# Mutating an antibody Fv against salmon kininogen

The target was a kininogen-type cystatin domain of kininogen from Salmo salar.

Target sequence: CDDKDVEAAVDLALVKYNQKLPYGNQLALYQILESSKAQNDSCTQYFVEFNSRVTDCPAGGDKVWRDCDYLPTGNKVPRPCKATVHMSETDKKVLAVFCDPVEAP

Starting Fv, numbered sequentially along each chain: VH: EVQLVQSGAEVKKPGSSVKVSCKASGGSISNYAWSWVRQAPGQGLEWMGGIDPIEGTANYAQKFQGRVTITADESTSTAYMELSSLRSEDTAVYYCARSRRPYSPFSSWGQGTLVTVSS VL: NFMLTQPHSVSESPGKTVTISCTRSSGSFYSAYAYWYQQRPGSAPTTVIYRGDKRPSGVPDRFSGSIDSSSNSASLTISGLKTEDEADYYCQSFSYSKQTRVFGGGTKLTVL

Co-folded model of the target and the binder:
Amino acid sequence: CDDKDVEAAVDLALVKYNQKLPYGNQLALYQILESSKAQNDSCTQYFVEFNSRVTDCPAGGDKVWRDCDYLPTGNKVPRPCKATVHMSETDKKVLAVFCDPVEAP
Amino acid sequence: EVQLVQSGAEVKKPGSSVKVSCKASGGSISNYAWSWVRQAPGQGLEWMGGIDPIEGTANYAQKFQGRVTITADESTSTAYMELSSLRSEDTAVYYCARSRRPYSPFSSWGQGTLVTVSS
Amino acid sequence: NFMLTQPHSVSESPGKTVTISCTRSSGSFYSAYAYWYQQRPGSAPTTVIYRGDKRPSGVPDRFSGSIDSSSNSASLTISGLKTEDEADYYCQSFSYSKQTRVFGGGTKLTVL
């Protein structure tokens, strides 16, 4: 699970997820849990499962998740995420990303 | 500002166990990740394991899996590292270190605890 | 797990610039970054670079860091070298799948 392409797939998924957040705070990677891939003629499709945590970076800001610190309060458990990412030498695209919602207000 | 003070040096026989403590005082003391890093004489730094304060879960370097136990007591701001089945190769200075989270730089280091394993 | 490989030693004259490399065997520095620690004899290490290129407060700006994705390596550069910079330097990175930290073997910097 420490494959360079798996890490890249998880990064792309989190960036897309955080870009779509309407409010609140961005998620950052906590642990990569599972990965698998399906390969065709020119590209690889990665299926990744990972945990993330809420950070001190607001939604809509310019910072990327890797530069954000986890919040110590209010979000004590990791949030499970799943994603499907298409990768080739010339094209990288997040097909789907989903992370469990944090507790309701 | 925060000080990490470790327990004193120990001399141990092969096959025994050692438990080193590390107490935080002054400055900010809650919600930090703890790590234990050792350094054999004339050798480099070696991460042994750490504990994530958010879940209270510990993670260990593969080399030490099964022999090391890392715990923390938030009420006393103290972390512990216990290493069992000691061998002469375990002679080293053992450091505790803290970071704001598991993937951030160490913000403070303890003074080190020399553990000598000899027959 | 992965390994971080550093040169065993480097040396350079006062006032000059030295670069210490750190190559990662698997995975990448892209998400986990590289961290650099300085250790003088008899002392605990201190952080000189975090997140690849950032300095903690109190670290002189002559210390800098970079990451090269094509070679999967990180570098610590010390310019305007001073005799007080003579120390052991360790790179460190993370595994998100194992939730572990890994140190490089260390580099002894000699200032001649």

All structures and outcomes below were computed, not measured by experiment.

## Round 1: light Q99→S

Due to light Q99→S, the predicted interaction was probably undermined. In CDR-L3, glutamine had rested against target Y30 and Q31 and hydrogen-bonded to the latter. Serine kept the bond but lost the packing, presumably because of its small size. The starting sequence remained the working design.

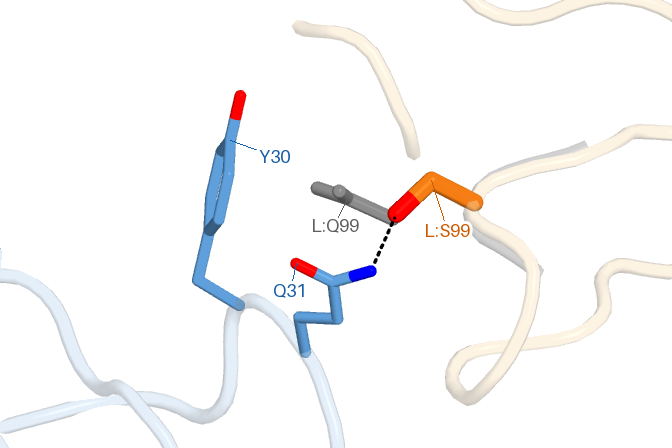
Light Q99→S beside target Y30 and Q31, with the old side chain gray, the new one orange and target residues blue. In every panel, a dashed line is a polar contact in that particular model; the description keeps to bonds found in a majority of the models.

## Round 2: heavy N31→F

With heavy N31→F, predicted affinity stayed about level with the working design. This CDR-H1 asparagine had touched target P72, and the larger phenylalanine also reached target T73 and K76. Covering more of that loop brought no evident advantage, and asparagine was retained.

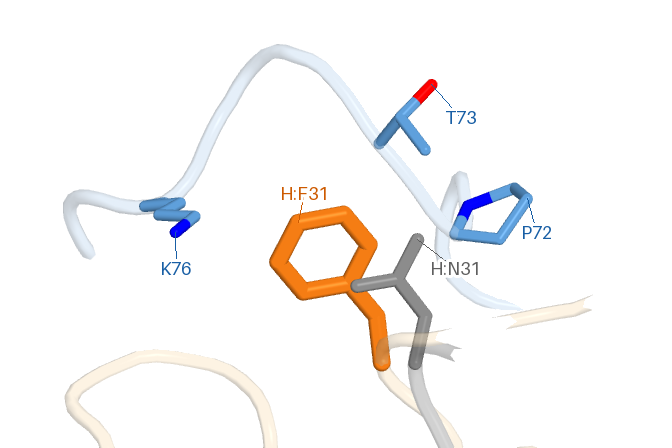
Heavy N31→F with target P72, T73 and K76.

## Round 3: light S31→H

It seemed that light S31→H left predicted affinity about where it was. Serine in CDR-L1 had lain against target W65. Histidine instead met target E7, A8, D11 and R66, forming a hydrogen bond to D11. Losing the tryptophan contact, along with some packing elsewhere, may have offset these gains. The mutation was not kept.

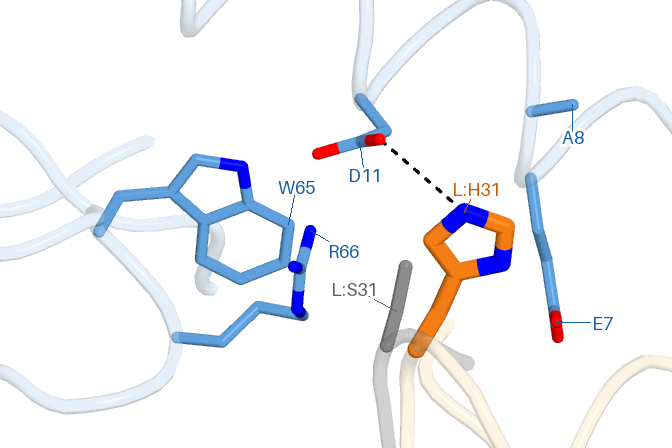
Light S31→H with target E7, A8, D11, W65 and R66.

## Round 4: light S31→Q

Modeling suggested that, upon light S31→Q, the binder lost much of its affinity. Serine had contacted target W65, but the glutamine variant could not be placed reliably on the target, leaving no contacts to explain the loss. Serine stayed.

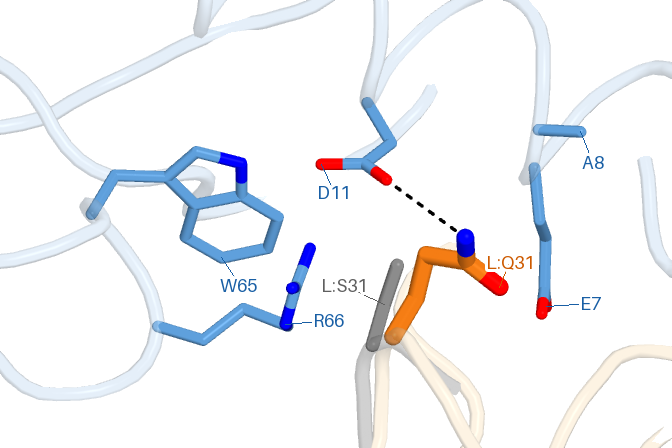
Light S31→Q with target E7, A8, D11, W65 and R66.

## Round 5: heavy E55→L and light F94→P

Due to heavy E55→L and light F94→P, the predicted interaction was severely undermined. Heavy E55 in CDR-H2 had formed a salt bridge with target R53 and touched target P78, whereas light F94 in CDR-L3 had no consistent partner on the target. The variant yielded no dependable structure of the complex. Proline restricts the backbone and might have distorted its loop, but this round could not separate the mutations. Both were discarded.

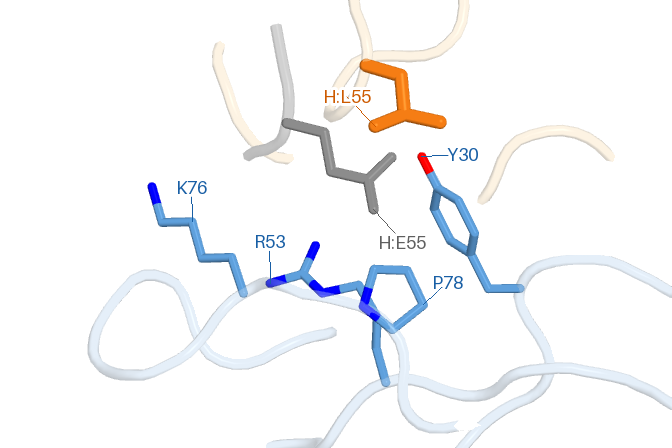
Heavy E55→L with target Y30, R53, K76 and P78.

## Round 6: light R51→N

With light R51→N, predicted affinity fell far below that of the working design. The CDR-L2 arginine had lain against target D67, hydrogen-bonded to its backbone and formed a salt bridge with target D69. The variant's placement was uncertain, but a short, neutral asparagine plausibly suited this acidic loop poorly. Arginine was retained.

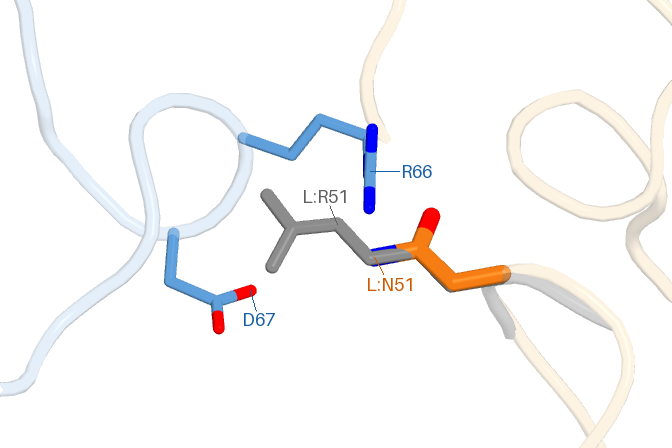
Light R51→N near target R66 and D67, with the earlier binder superimposed on the new pose.

## Round 7: light Q99→L

It seemed that light Q99→L probably left predicted affinity lower. Leucine preserved the packing against target Y30 and Q31 but gave up the hydrogen bond. Other contacts shifted too, with heavy Y103 parting from target Y70 and light S31 from target W65. Leucine's shape may have fitted the site imperfectly, and it was not adopted.

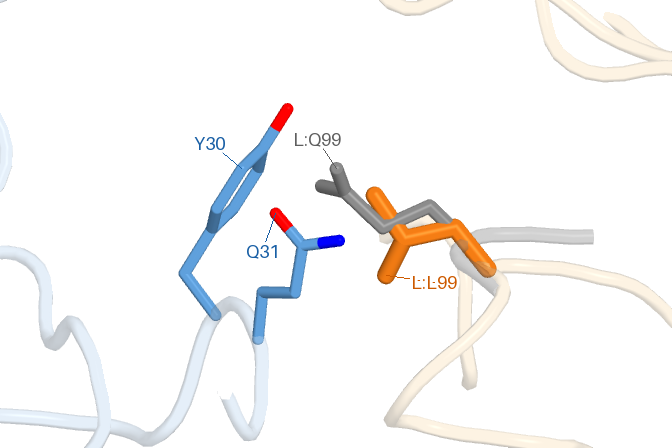
Light Q99→L with target Y30 and Q31.

## Round 8: light S31→I

Modeling suggested that, upon light S31→I, the binder gained affinity. Where serine had touched only target W65, isoleucine kept that contact and added target E7, D11 and R66. Its branched hydrocarbon likely filled space between the target's helix and loop, since even charged side chains offer nonpolar stems for packing. Histidine had also reached the helix, but without keeping the tryptophan contact. Light I31 entered the working design.

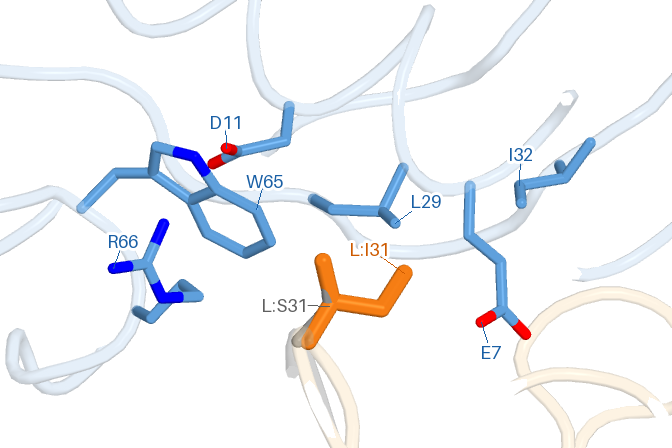
Light S31→I with target E7, D11, L29, I32, W65 and R66.

## Round 9: light Y33→D and light Y96→A

Due to light Y33→D and Y96→A, the predicted interaction was greatly weakened. Light Y33 in CDR-L1 had leaned on target R66 and hydrogen-bonded to target D67. Light Y96 in CDR-L3 had covered target L29 and I32, making a backbone hydrogen bond with the latter. No credible binding arrangement emerged for the variant. Removing both rings probably cost important packing, though neither mutation could be singled out. The pair was rejected.

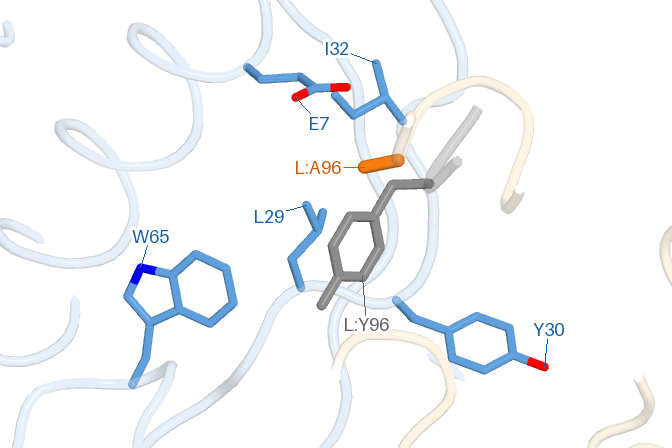
Light Y96→A with target E7, L29, Y30, I32 and W65.

## Round 10: light Y33→E

With light Y33→E, predicted affinity diminished relative to the working design. Glutamate formed a salt bridge with target R66, replacing tyrosine's packing there and its hydrogen bond to target D67. Heavy D52 also lost its bonds to target Y30 and R53. The new charge pair apparently did not repay these losses, perhaps because the loop also carried acidic residues. Tyrosine stayed.

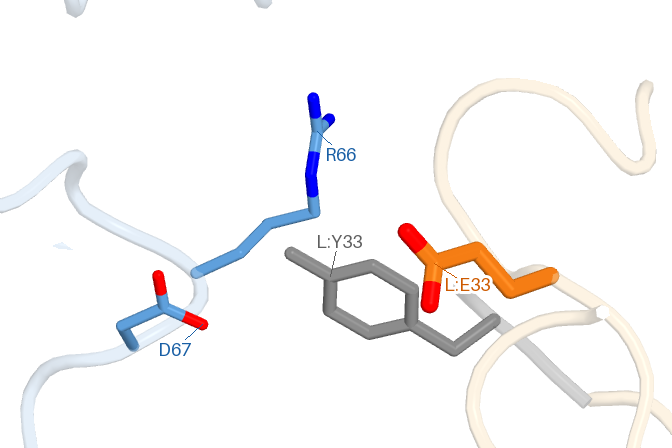
Light Y33→E with target R66 and D67.

## Round 11: light R51→T

It seemed that light R51→T left predicted affinity far lower. Threonine made no lasting contact in place of arginine's interactions with target D67 and D69, and heavy R101 also lost its salt bridge to target D69. Together with the asparagine result, this suggested that the site needed arginine's reach, its charge or both. The working design was unchanged.

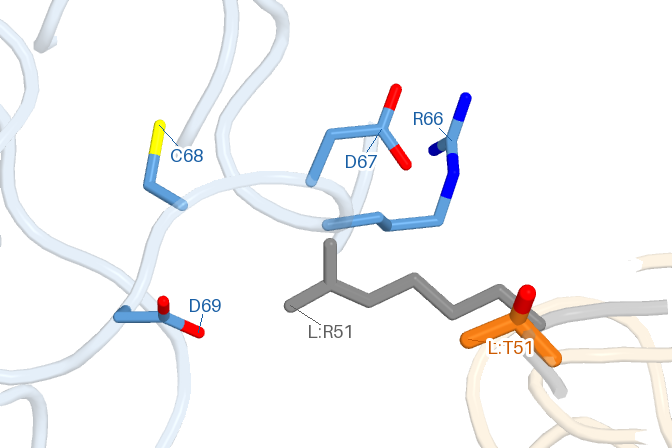
Light R51→T with target R66, D67, C68 and D69.

## Round 12: light Y30→G and light Y33→G

Modeling suggested that, upon light Y30→G and Y33→G, the binder lost a great deal of affinity. Both CDR-L1 tyrosines had pressed against target R66, with light Y30 also meeting target D11 and light Y33 bonding to target D67. Light G30 merely grazed target E7, and light G33 had no stable contact. Lost aromatic surface and a more flexible loop were both plausible causes. Neither glycine was kept.

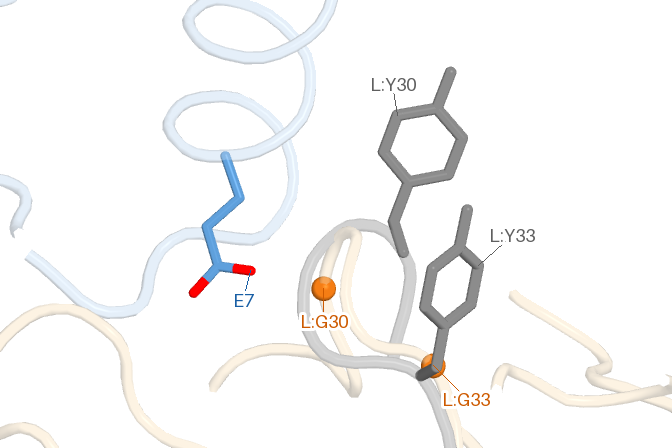
Light Y30→G and Y33→G with target E7, the earlier binder superimposed on the new pose.

## Round 13: heavy E55→L

Due to heavy E55→L, the predicted interaction was reinforced. Glutamate had paired with target R53, hydrogen-bonded to target Y30 and packed against target Y30 and P78. Leucine surrendered the polar bonds and settled against target Y30 and K76. Nonpolar packing may have been worth more here, since burying a charge carries a cost in lost hydration.

Heavy L55 joined light I31 in the working design. The result pointed to light F94→P as the likelier problem in round 5, although the backgrounds differed at light position 31.

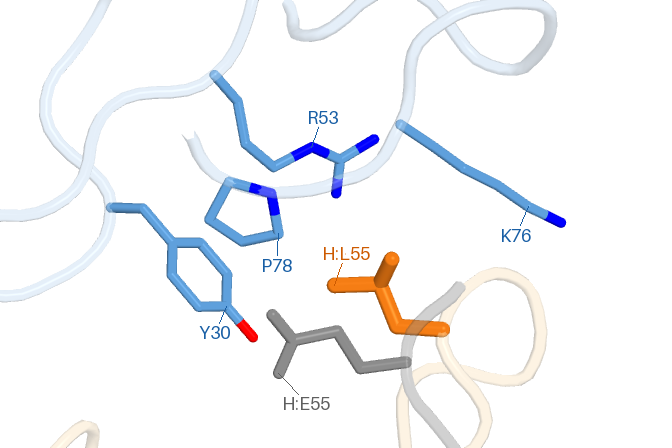
Heavy E55→L with target Y30, R53, K76 and P78.

## Round 14: light Y96→F and light Q99→V

With light Y96→F and Q99→V, predicted affinity improved over the working design. Phenylalanine retained the packing against target L29 and I32 and the backbone bond to the latter, so the tyrosine hydroxyl appeared dispensable. Valine still met target Y30 and Q31 but lacked glutamine's hydrogen bond, by then directed to the backbone of target Y30. It may have offered more surface than serine and a neater fit than leucine, but the gain could be assigned only to the pair. Both were carried forward.

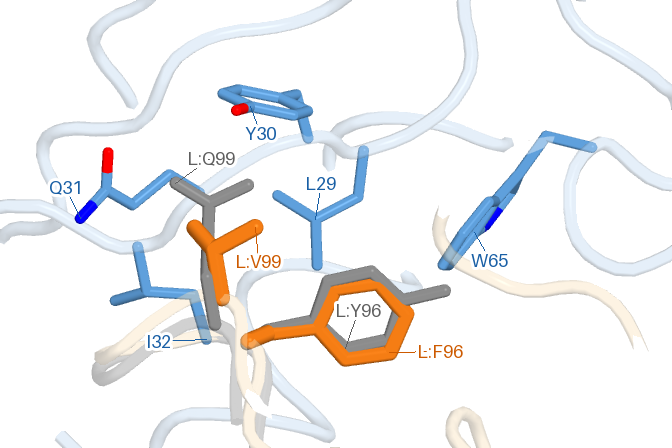
Light Y96→F and Q99→V with target L29, Y30, Q31, I32 and W65.

## Round 15: light G27→T and light Y30→N

It seemed that light G27→T and Y30→N left predicted affinity much lower. In CDR-L1, glycine's backbone hydrogen bond with target D2 gave way to threonine packing against target D3. Asparagine only brushed target A8, losing tyrosine's packing and hydrogen bond with target R66. Either loss could have mattered, and the pair was discarded.

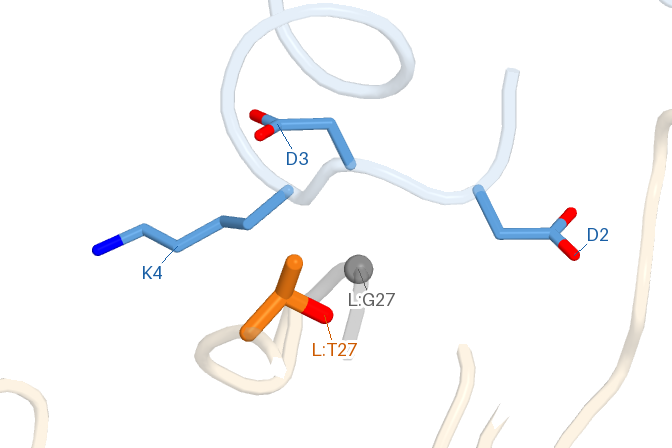
Light G27→T near target D2, D3 and K4, with the earlier binder superimposed on the new pose.

## The final design and what the target favored

The best design combined heavy E55→L with light S31→I, Y96→F and Q99→V. It was predicted to bind far better than the starting Fv, with a confidently modeled interface.

Final sequence: VH: EVQLVQSGAEVKKPGSSVKVSCKASGGSISNYAWSWVRQAPGQGLEWMGGIDPILGTANYAQKFQGRVTITADESTSTAYMELSSLRSEDTAVYYCARSRRPYSPFSSWGQGTLVTVSS VL: NFMLTQPHSVSESPGKTVTISCTRSSGSFYIAYAYWYQQRPGSAPTTVIYRGDKRPSGVPDRFSGSIDSSSNSASLTISGLKTEDEADYYCQSFSFSKVTRVFGGGTKLTVL

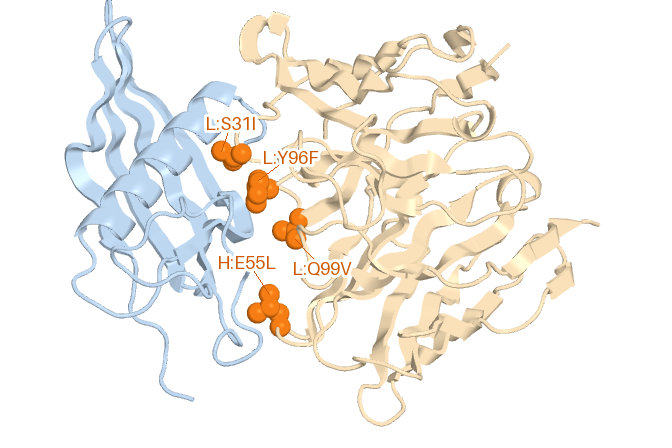
The final complex, with the target pale blue, the binder pale orange and side chains that differ from the start as orange spheres.

Along the target's R66 to D69 loop, the predictions favored a long, positive arginine at light 51 and tyrosines at light 30 and 33. Nearby, they favored isoleucine at light 31, spanning target W65 and the helix bearing E7 and D11. Around the target's L29 to I32 strand, they favored nonpolar side chains: leucine at heavy 55 and, tested together, phenylalanine at light 96 and valine at light 99.

The final model also joined light G27 to target D2, light R24 and S28 to target E7, heavy D52 to target R53, and heavy R101 and Y103 to target Y70, although none of these positions was tested alone.

The predictions argued against short polar residues at light 51, glutamine at light 31, glutamate at light 33 and probably serine or leucine at light 99. Paired mutations that removed aromatic rings from CDR-L1 or CDR-L3 also fared poorly. Overall, they favored well-fitted nonpolar packing added around the existing arginine and aromatic contacts.